User: What surface does my minibinder cover on this bacterial flavin reductase like domain-containing protein?

Target: MCSFPTGVTVITSLDAAGRPCGMTCTSMTSVTLRPPTLLVCLRVGSATLEAVRSRGAFAVNLLHHRARRTAELFSSPVADRFERVLWKRSGTGLPWLTEDAFALADCRVAEDREMGDHAMVLGHVQQVTRAVDTPLLYGLRRFSTWDPAGHDPAHAARQAEENR

Starting binder: GLSEKETQDLKKKAALLIYAIRIKGSYKFEFNGKTYDFSPEEALKFLQEAKKALLKELREEYDPNSEEYQALKLIMTSGYDQAIAYLKQKIAQ

In silico complex, binder last:
């Protein structure tokens, strides 16, 4: 089976306790521009679908082709996957994989329909963001002033522990 | 040119075709009670036409110099570009 060079996404939301949830989705496609509407398919029984249904919102993180490890991470049963990536809350408060995603769409759920072992979820796009290139991380920080809340103390603490 | 109805139908069919290709490994889908069964070459031509229609609509609705346009262009064409690349590779074999 031939793998696509791009187009892998991670769908993210927050559970009832406000904790980040996400899973790899390879089925994202666009439906219409009035309003801008995206379709994703999520496995029934996944924590991510439960969070999406509960929150009524999700974000589509379009991954760089270099983000293969992150795509694999979010498709596996690895615990604490959000401790293994850089992320912050988007403009609508949803998890944004800031290092791995080249674009983000914040969506509100418009329709949700079960199709066997997957749910087809339609989302109306509320906000879109294109990633700022940060290959030296701090070298060209044109938009750093809009990212002061990007540091998450829990995330930073877990990163420090992983580096021990 | 295509009417607005025809353009929306074209984009809906494209979404179903992309889903079929990516999830079912198939070029078959149903739309408005009719079954479509494309060859790889027909699917490629269809998606290229649908992408062109999508991009035309995007340029009409959004300022091409805006950050919103650039982000929407990436997001809304992503599934098209993936399927088109796959089909081109498939046909070349």
């Amino acid at each position: 089976m031939c793998s696509f060079p791009t187009g892998v996404t991670v769908i993210t939301s927050l559970d009832a306790a406000g904790r980040p949830c996400g899973m790899t989705c390879t089925s994202m496609t666009s439906v219409t521009l009035r309003p801008p509407t995206l379709l994703v398919c999520l496995r029934v029984g996944s924590a991510t679908l439960e969070a999406v249904r509960s929150r009524g919102a999700f974000a589509v993180n379009l991954l760089h082709h270099r983000a293969r490890r992150t795509a694999e991470l979010f498709s596996s049963p690895v615990a604490d996957r959000f401790e293994r990536v850089l992320w912050k809350r988007s403009g609508t408060g949803l998890p944004w994989l800031t290092e791995d995603a080249f674009a983000l769409a914040d969506c509100r759920v418009a329709e949700d329909r079960e199709m066997g072992d997957h749910a087809m979820v339609l989302g109306h796009v509320q906000q879109v963001t294109r990633a700022v290139d940060t290959p030296l991380l701090y070298g060209l920080r044109r938009f750093s002033t809009w990212d002061p809340a990007g540091h998450d103390p829990a995330h930073a603490a877990r990163q420090a522990e992983e580096n021990r | 040119g295509l009417s607005e109805k025809e353009t929306q139908d074209l984009k809906k069919k494209a979404a179903l075709l992309i889903y079929a290709i990516r999830i079912k490994g198939s070029y078959k889908f149903e739309f408005n009670g009719k079954t479509y069964d494309f060859s790889p070459e027909e699917a490629l031509k269809f998606l290229q036409e649908a992408k062109k229609a999508l991009l035309k609509e995007l340029r009409e609705e959004y300022d091409p110099n805006s950050e919103e346009y650039q982000a929407l262009k990436l997001i809304m064409t992503s599934g098209y570009d993936q399927a088109i690349a796959y089909l081109k590779q498939k046909i070349a074999q």

Model: It covers several strands and neighbouring loops, including the target's Thr26 to Arg34 stretch and a hydrophobic patch around Leu38, Ala103 and Val128. All structures and binding outcomes here are computed predictions, not measurements.

User: Binder Ile18 grazes target Thr29. Does isoleucine 18 to asparagine make it bind better?

Model: No, predicted binding stays about the same. Asn18 hydrogen-bonds to Thr29, perhaps only repaying the cost of shedding water.

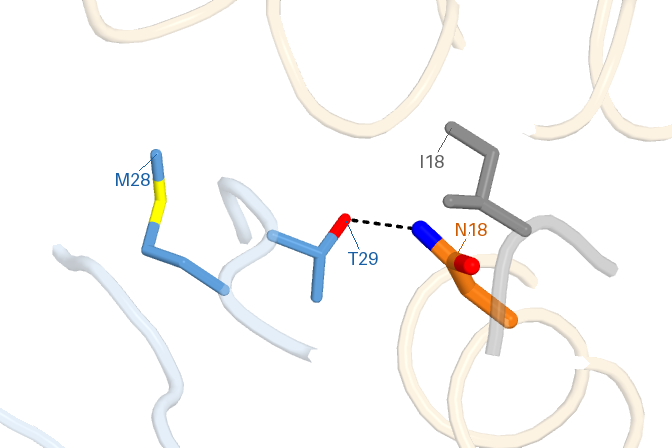
Isoleucine 18 to asparagine near target Met28 and Thr29, with the old side chain gray, the new orange and target residues blue. Throughout, dashed lines are the polar contacts of just the one model drawn; the description keeps to bonds found in a majority of the models.

User: Binder Glu57 touches target Leu33, and Tyr86 touches target Phe4. Which way does affinity move with glutamate 57 to isoleucine plus tyrosine 86 to alanine?

Model: It is predicted to stay put. Ile57 still meets Leu33, while Ala86 loses Phe4, suggesting that aromatic contact is dispensable.

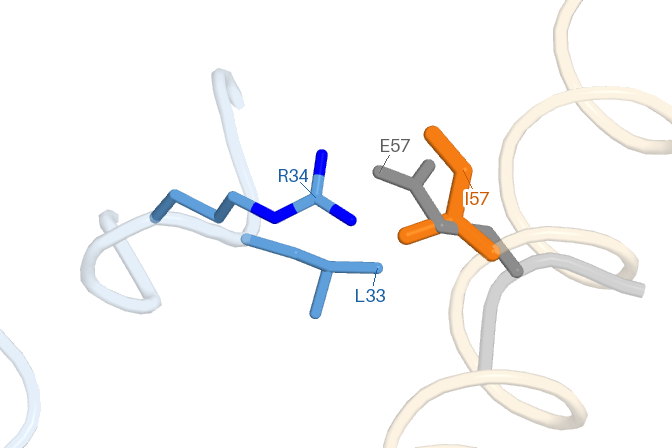
Glutamate 57 to isoleucine near target Leu33 and Arg34.

User: Binder Arg22 touches target Phe4 and hydrogen-bonds to the target's Thr26 backbone. Would arginine 22 to glutamine beat the starting design?

Model: Most likely, yes, and this variant becomes the current lead. Gln22 rests against target Ser27, where a shorter, neutral side chain may fit more easily. Binder Glu57 also gains a salt bridge to target Arg34.

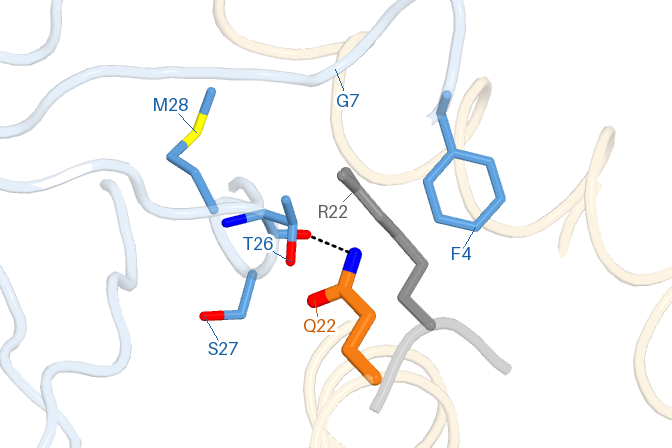
Arginine 22 to glutamine near target Phe4, Thr26 and Ser27.

User: Leu74 lies against target Phe102, Ala103 and Arg130. Is the binder improved by leucine 74 to phenylalanine?

Model: It appears not; predicted binding worsens. Phe74 loses those contacts and only brushes target Leu62, while binder Glu67 and Gln70 lose Arg130. The ring is probably too bulky.

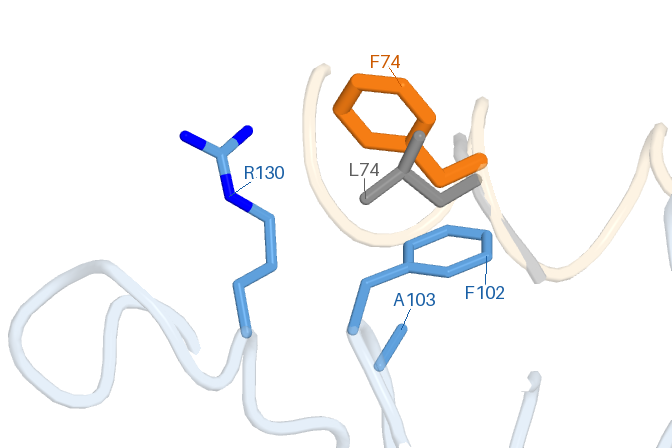
Leucine 74 to phenylalanine near target Phe102, Ala103 and Arg130.

User: Binder Leu54 touches target Leu33. Would binding suffer with leucine 54 to isoleucine, plus leucine 74 to methionine at that Phe102 patch?

Model: Yes, it is expected to suffer. Met74 keeps leucine's partners, but Ile54 hardly reaches Leu33. Either looser packing or methionine's flexibility could be responsible.

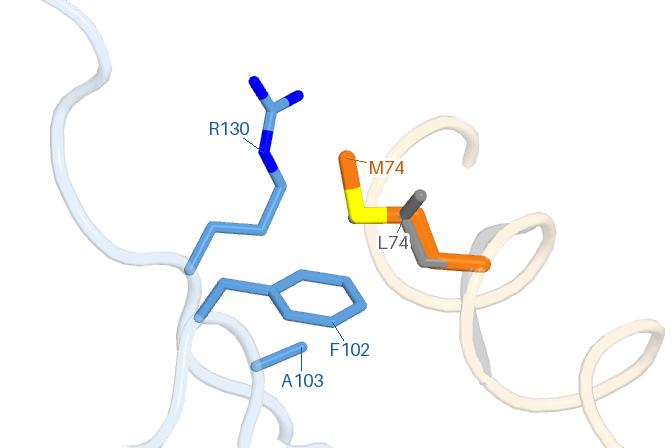
Leucine 74 to methionine near target Phe102, Ala103 and Arg130.

User: Binder Leu72 sits against target Val128. Does leucine 72 to lysine help?

Model: No, modelled binding is worse. Lys72 scarcely reaches Val128, and binder Ile75 loses target Ala103. A charge probably suits this hydrophobic patch poorly.

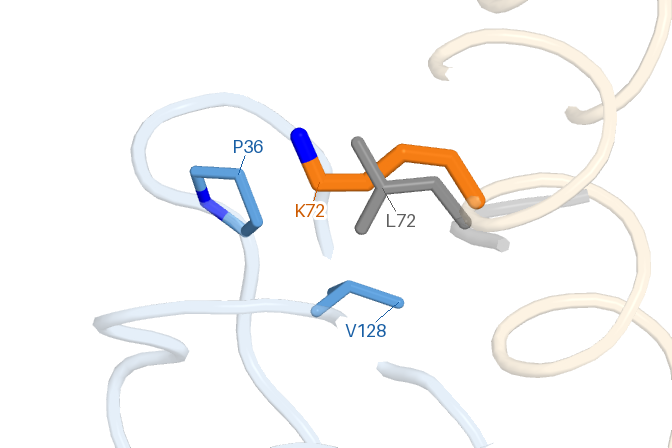
Leucine 72 to lysine near target Pro36 and Val128.

User: Binder Asp81 has no stable target contact. Where does affinity go with aspartate 81 to glutamate?

Model: Nowhere, by prediction. The longer acid finds no partner either.

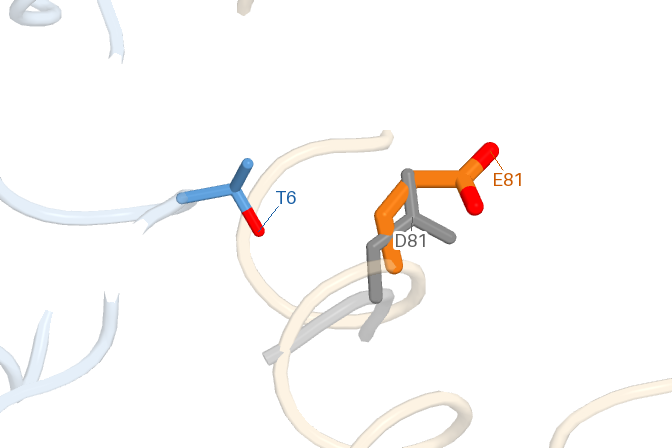
Aspartate 81 to glutamate near target Thr6.

User: In the current lead, Ile18 contacts target Thr29, while Met76 touches target Ser30 and Leu33, its backbone hydrogen-bonding to Ser30. Would isoleucine 18 to glutamine with methionine 76 to asparagine beat that lead?

Model: Probably not; it is predicted to fall far short. No reliable bound arrangement emerges, so contacts cannot explain why. Since position 18 tolerates asparagine, I suspect the loss of hydrophobic Met76, though neither substitution is isolated.

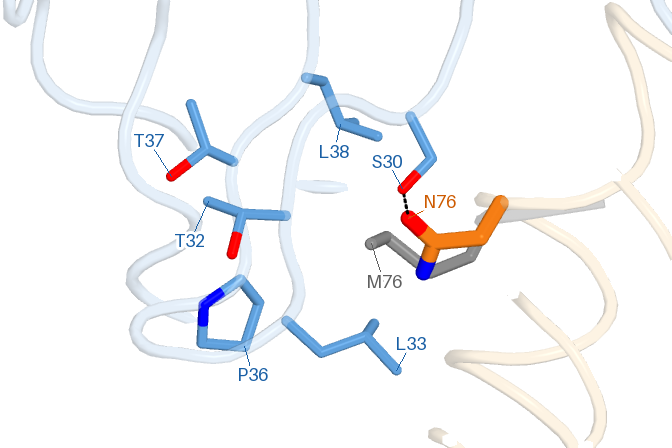
Methionine 76 to asparagine near target Ser30, Leu33 and Leu38.

User: Tyr86 now lacks a steady target partner. Is the binder improved by tyrosine 86 to leucine?

Model: It appears not; computed binding is about level. Leu86 likewise makes no lasting contact.

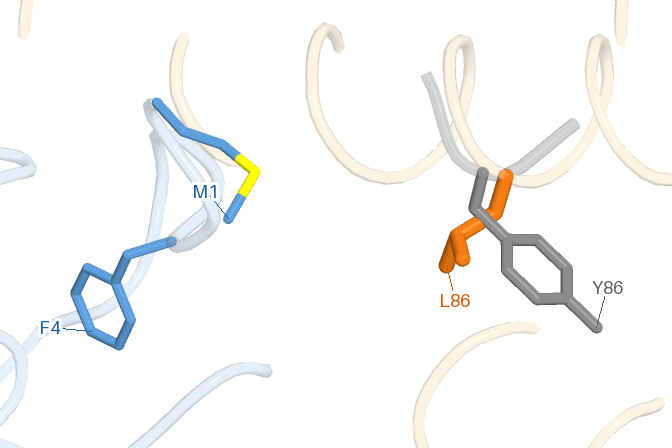
Tyrosine 86 to leucine near target Met1 and Phe4.

User: Binder Gly79 skims target Met28 and Thr29, near where Met76 meets target Ser30 and Leu33. Would binding suffer with methionine 76 to tyrosine plus glycine 79 to tryptophan?

Model: Yes, predicted binding suffers severely, and the binder cannot be placed with confidence. Either large ring might crowd this closely fitting region.

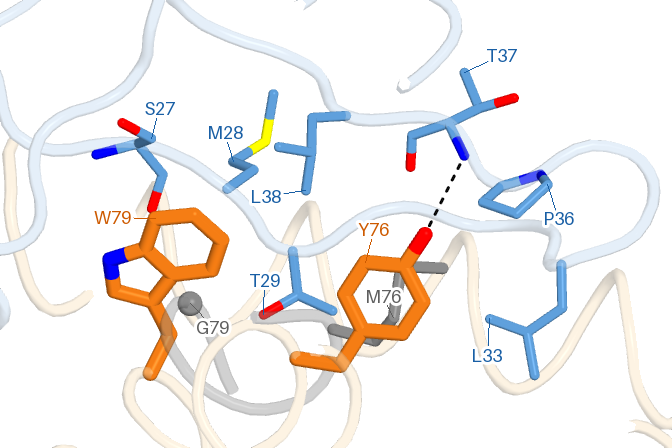
Methionine 76 to tyrosine and glycine 79 to tryptophan near target Met28, Thr29 and Leu33.

User: Binder Ile23 touches target Ser27, and Glu61 forms a salt bridge with target Arg34. Does isoleucine 23 to methionine with glutamate 61 to aspartate strengthen binding?

Model: Yes, predicted binding rises greatly, making this the current lead. Met23 keeps Ser27 and reaches target Cys41 and His118. Asp61 retains the bridge, binder Glu60 adds another to Arg34, and Gln22 hydrogen-bonds to the target's Met28 backbone. Longer reach and better charge pairing may both contribute.

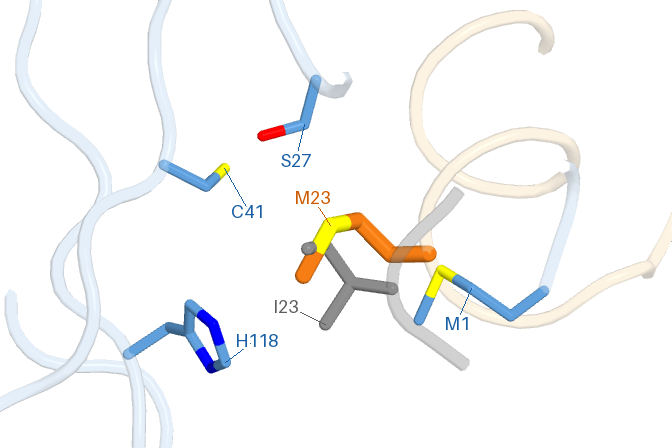
Isoleucine 23 to methionine near target Ser27, Cys41 and His118.

User: Binder Tyr19 leans on target Cys41 and Met120, while Ser78 grazes target Gly7, Met28 and Leu62. Which way does affinity move with tyrosine 19 to isoleucine and serine 78 to alanine?

Model: Upward, in the prediction, so both join the current lead. Ile19 nestles among target Ser27, Thr29, Leu39 and Cys41, while Ala78 makes only glancing contacts. Isoleucine may fit more snugly and alanine may steady its helix, but their effects cannot be separated.

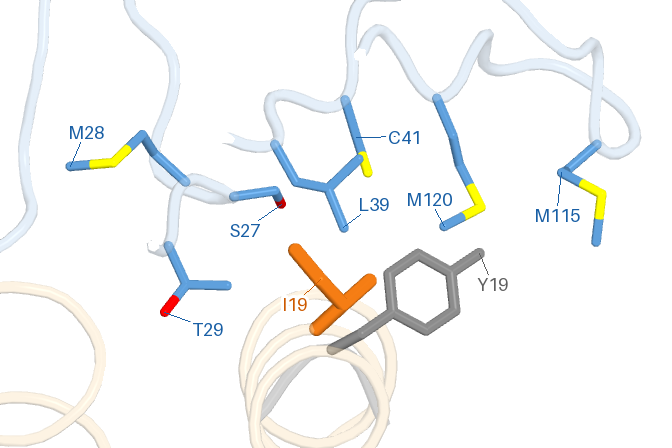
Tyrosine 19 to isoleucine near target Ser27, Thr29, Leu39 and Cys41.

User: Binder Lys12 brushes target Val31, and Glu60 pairs with target Arg34. Would lysine 12 to leucine plus glutamate 60 to threonine beat the current lead?

Model: Probably not; they are predicted to be even. Leu12 remains marginal and Thr60 gives up the salt bridge, perhaps affordably because other acids surround Arg34.

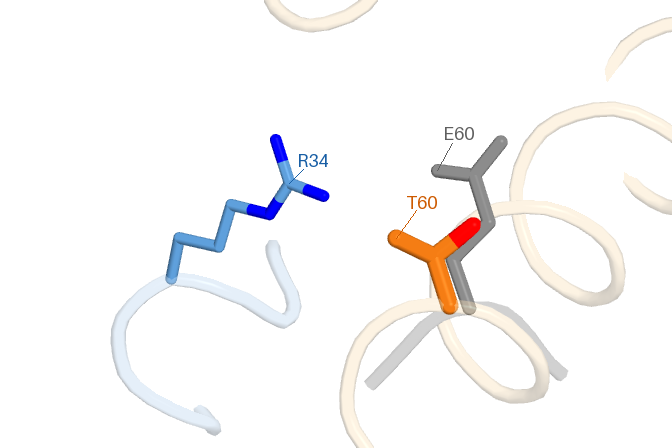
Glutamate 60 to threonine near target Arg34.

User: Ala15 rests on target Val31. Is the binder improved by alanine 15 to glutamine?

Model: It appears not; modelled binding weakens. Gln15 keeps Val31, but binder Gln8 loses its hydrogen bond to target Thr32, and Ile19 loses target Ser27 and Cys41. The extra bulk may displace the first helix.

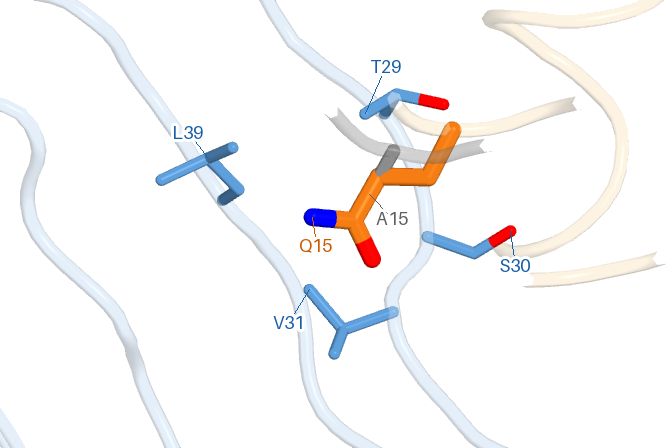
Alanine 15 to glutamine near target Thr29, Val31 and Leu39.

User: Binder Glu57 pairs with target Arg34, and Glu68 just reaches target Val128. Would binding suffer with glutamate 57 to methionine and glutamate 68 to isoleucine?

Model: No, it is expected to hold steady. Met57 lies against target Leu33 and Arg34, and Ile68 against Val128, possibly offsetting the lost salt bridge.

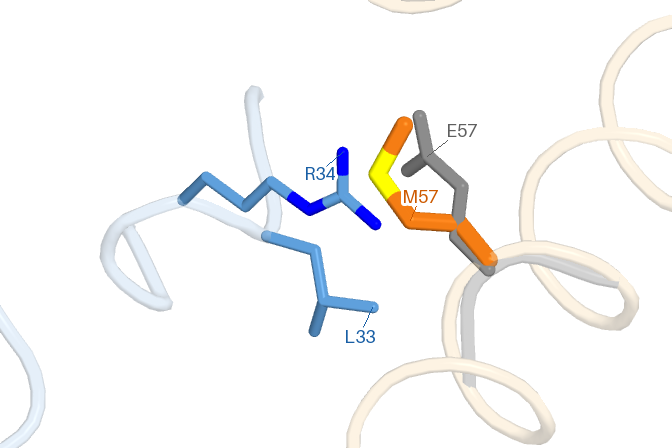
Glutamate 57 to methionine near target Leu33 and Arg34, with the old binder overlaid on the new pose.

User: Which design is best overall?

Model: The variant carrying Ile19, Gln22, Met23, Asp61 and Ala78, which is predicted to bind far better than the start.

Its sequence: GLSEKETQDLKKKAALLIIAIQMKGSYKFEFNGKTYDFSPEEALKFLQEAKKALLKELREDYDPNSEEYQALKLIMTAGYDQAIAYLKQKIAQ

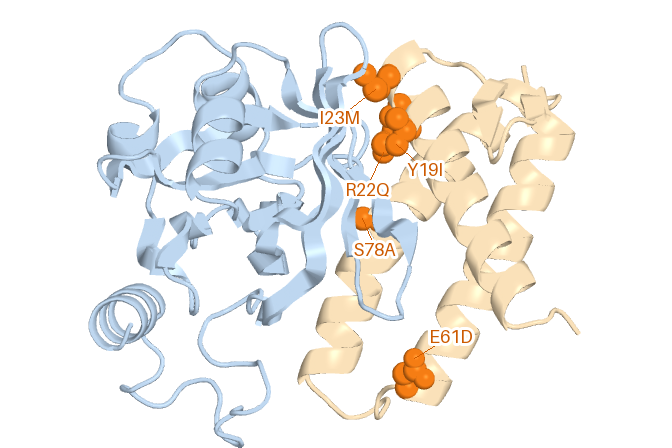
The final complex, with the target pale blue, the binder pale orange and substituted side chains as orange spheres.

User: What does this target want from a binder?

Model: On the binder's first helix, the predictions favor a small residue at 15 against target Val31, nonaromatic hydrophobic residues at 19 and 23 around target Cys41, and glutamines at 8 and 22 for hydrogen bonds. On the second, acids at 57, 60 and 61 surround target Arg34, though not every bridge seems necessary.

On the third, they favor keeping Leu72, Leu74 and Ile75 on the hydrophobic strands, Met76 against target Ser30 and Leu33, and Glu67 paired with target Arg130. They argue against lysine at 72 and added bulk at 15 or 74. Less certainly, because those substitutions come in pairs, they also disfavor replacing Met76 or enlarging Gly79.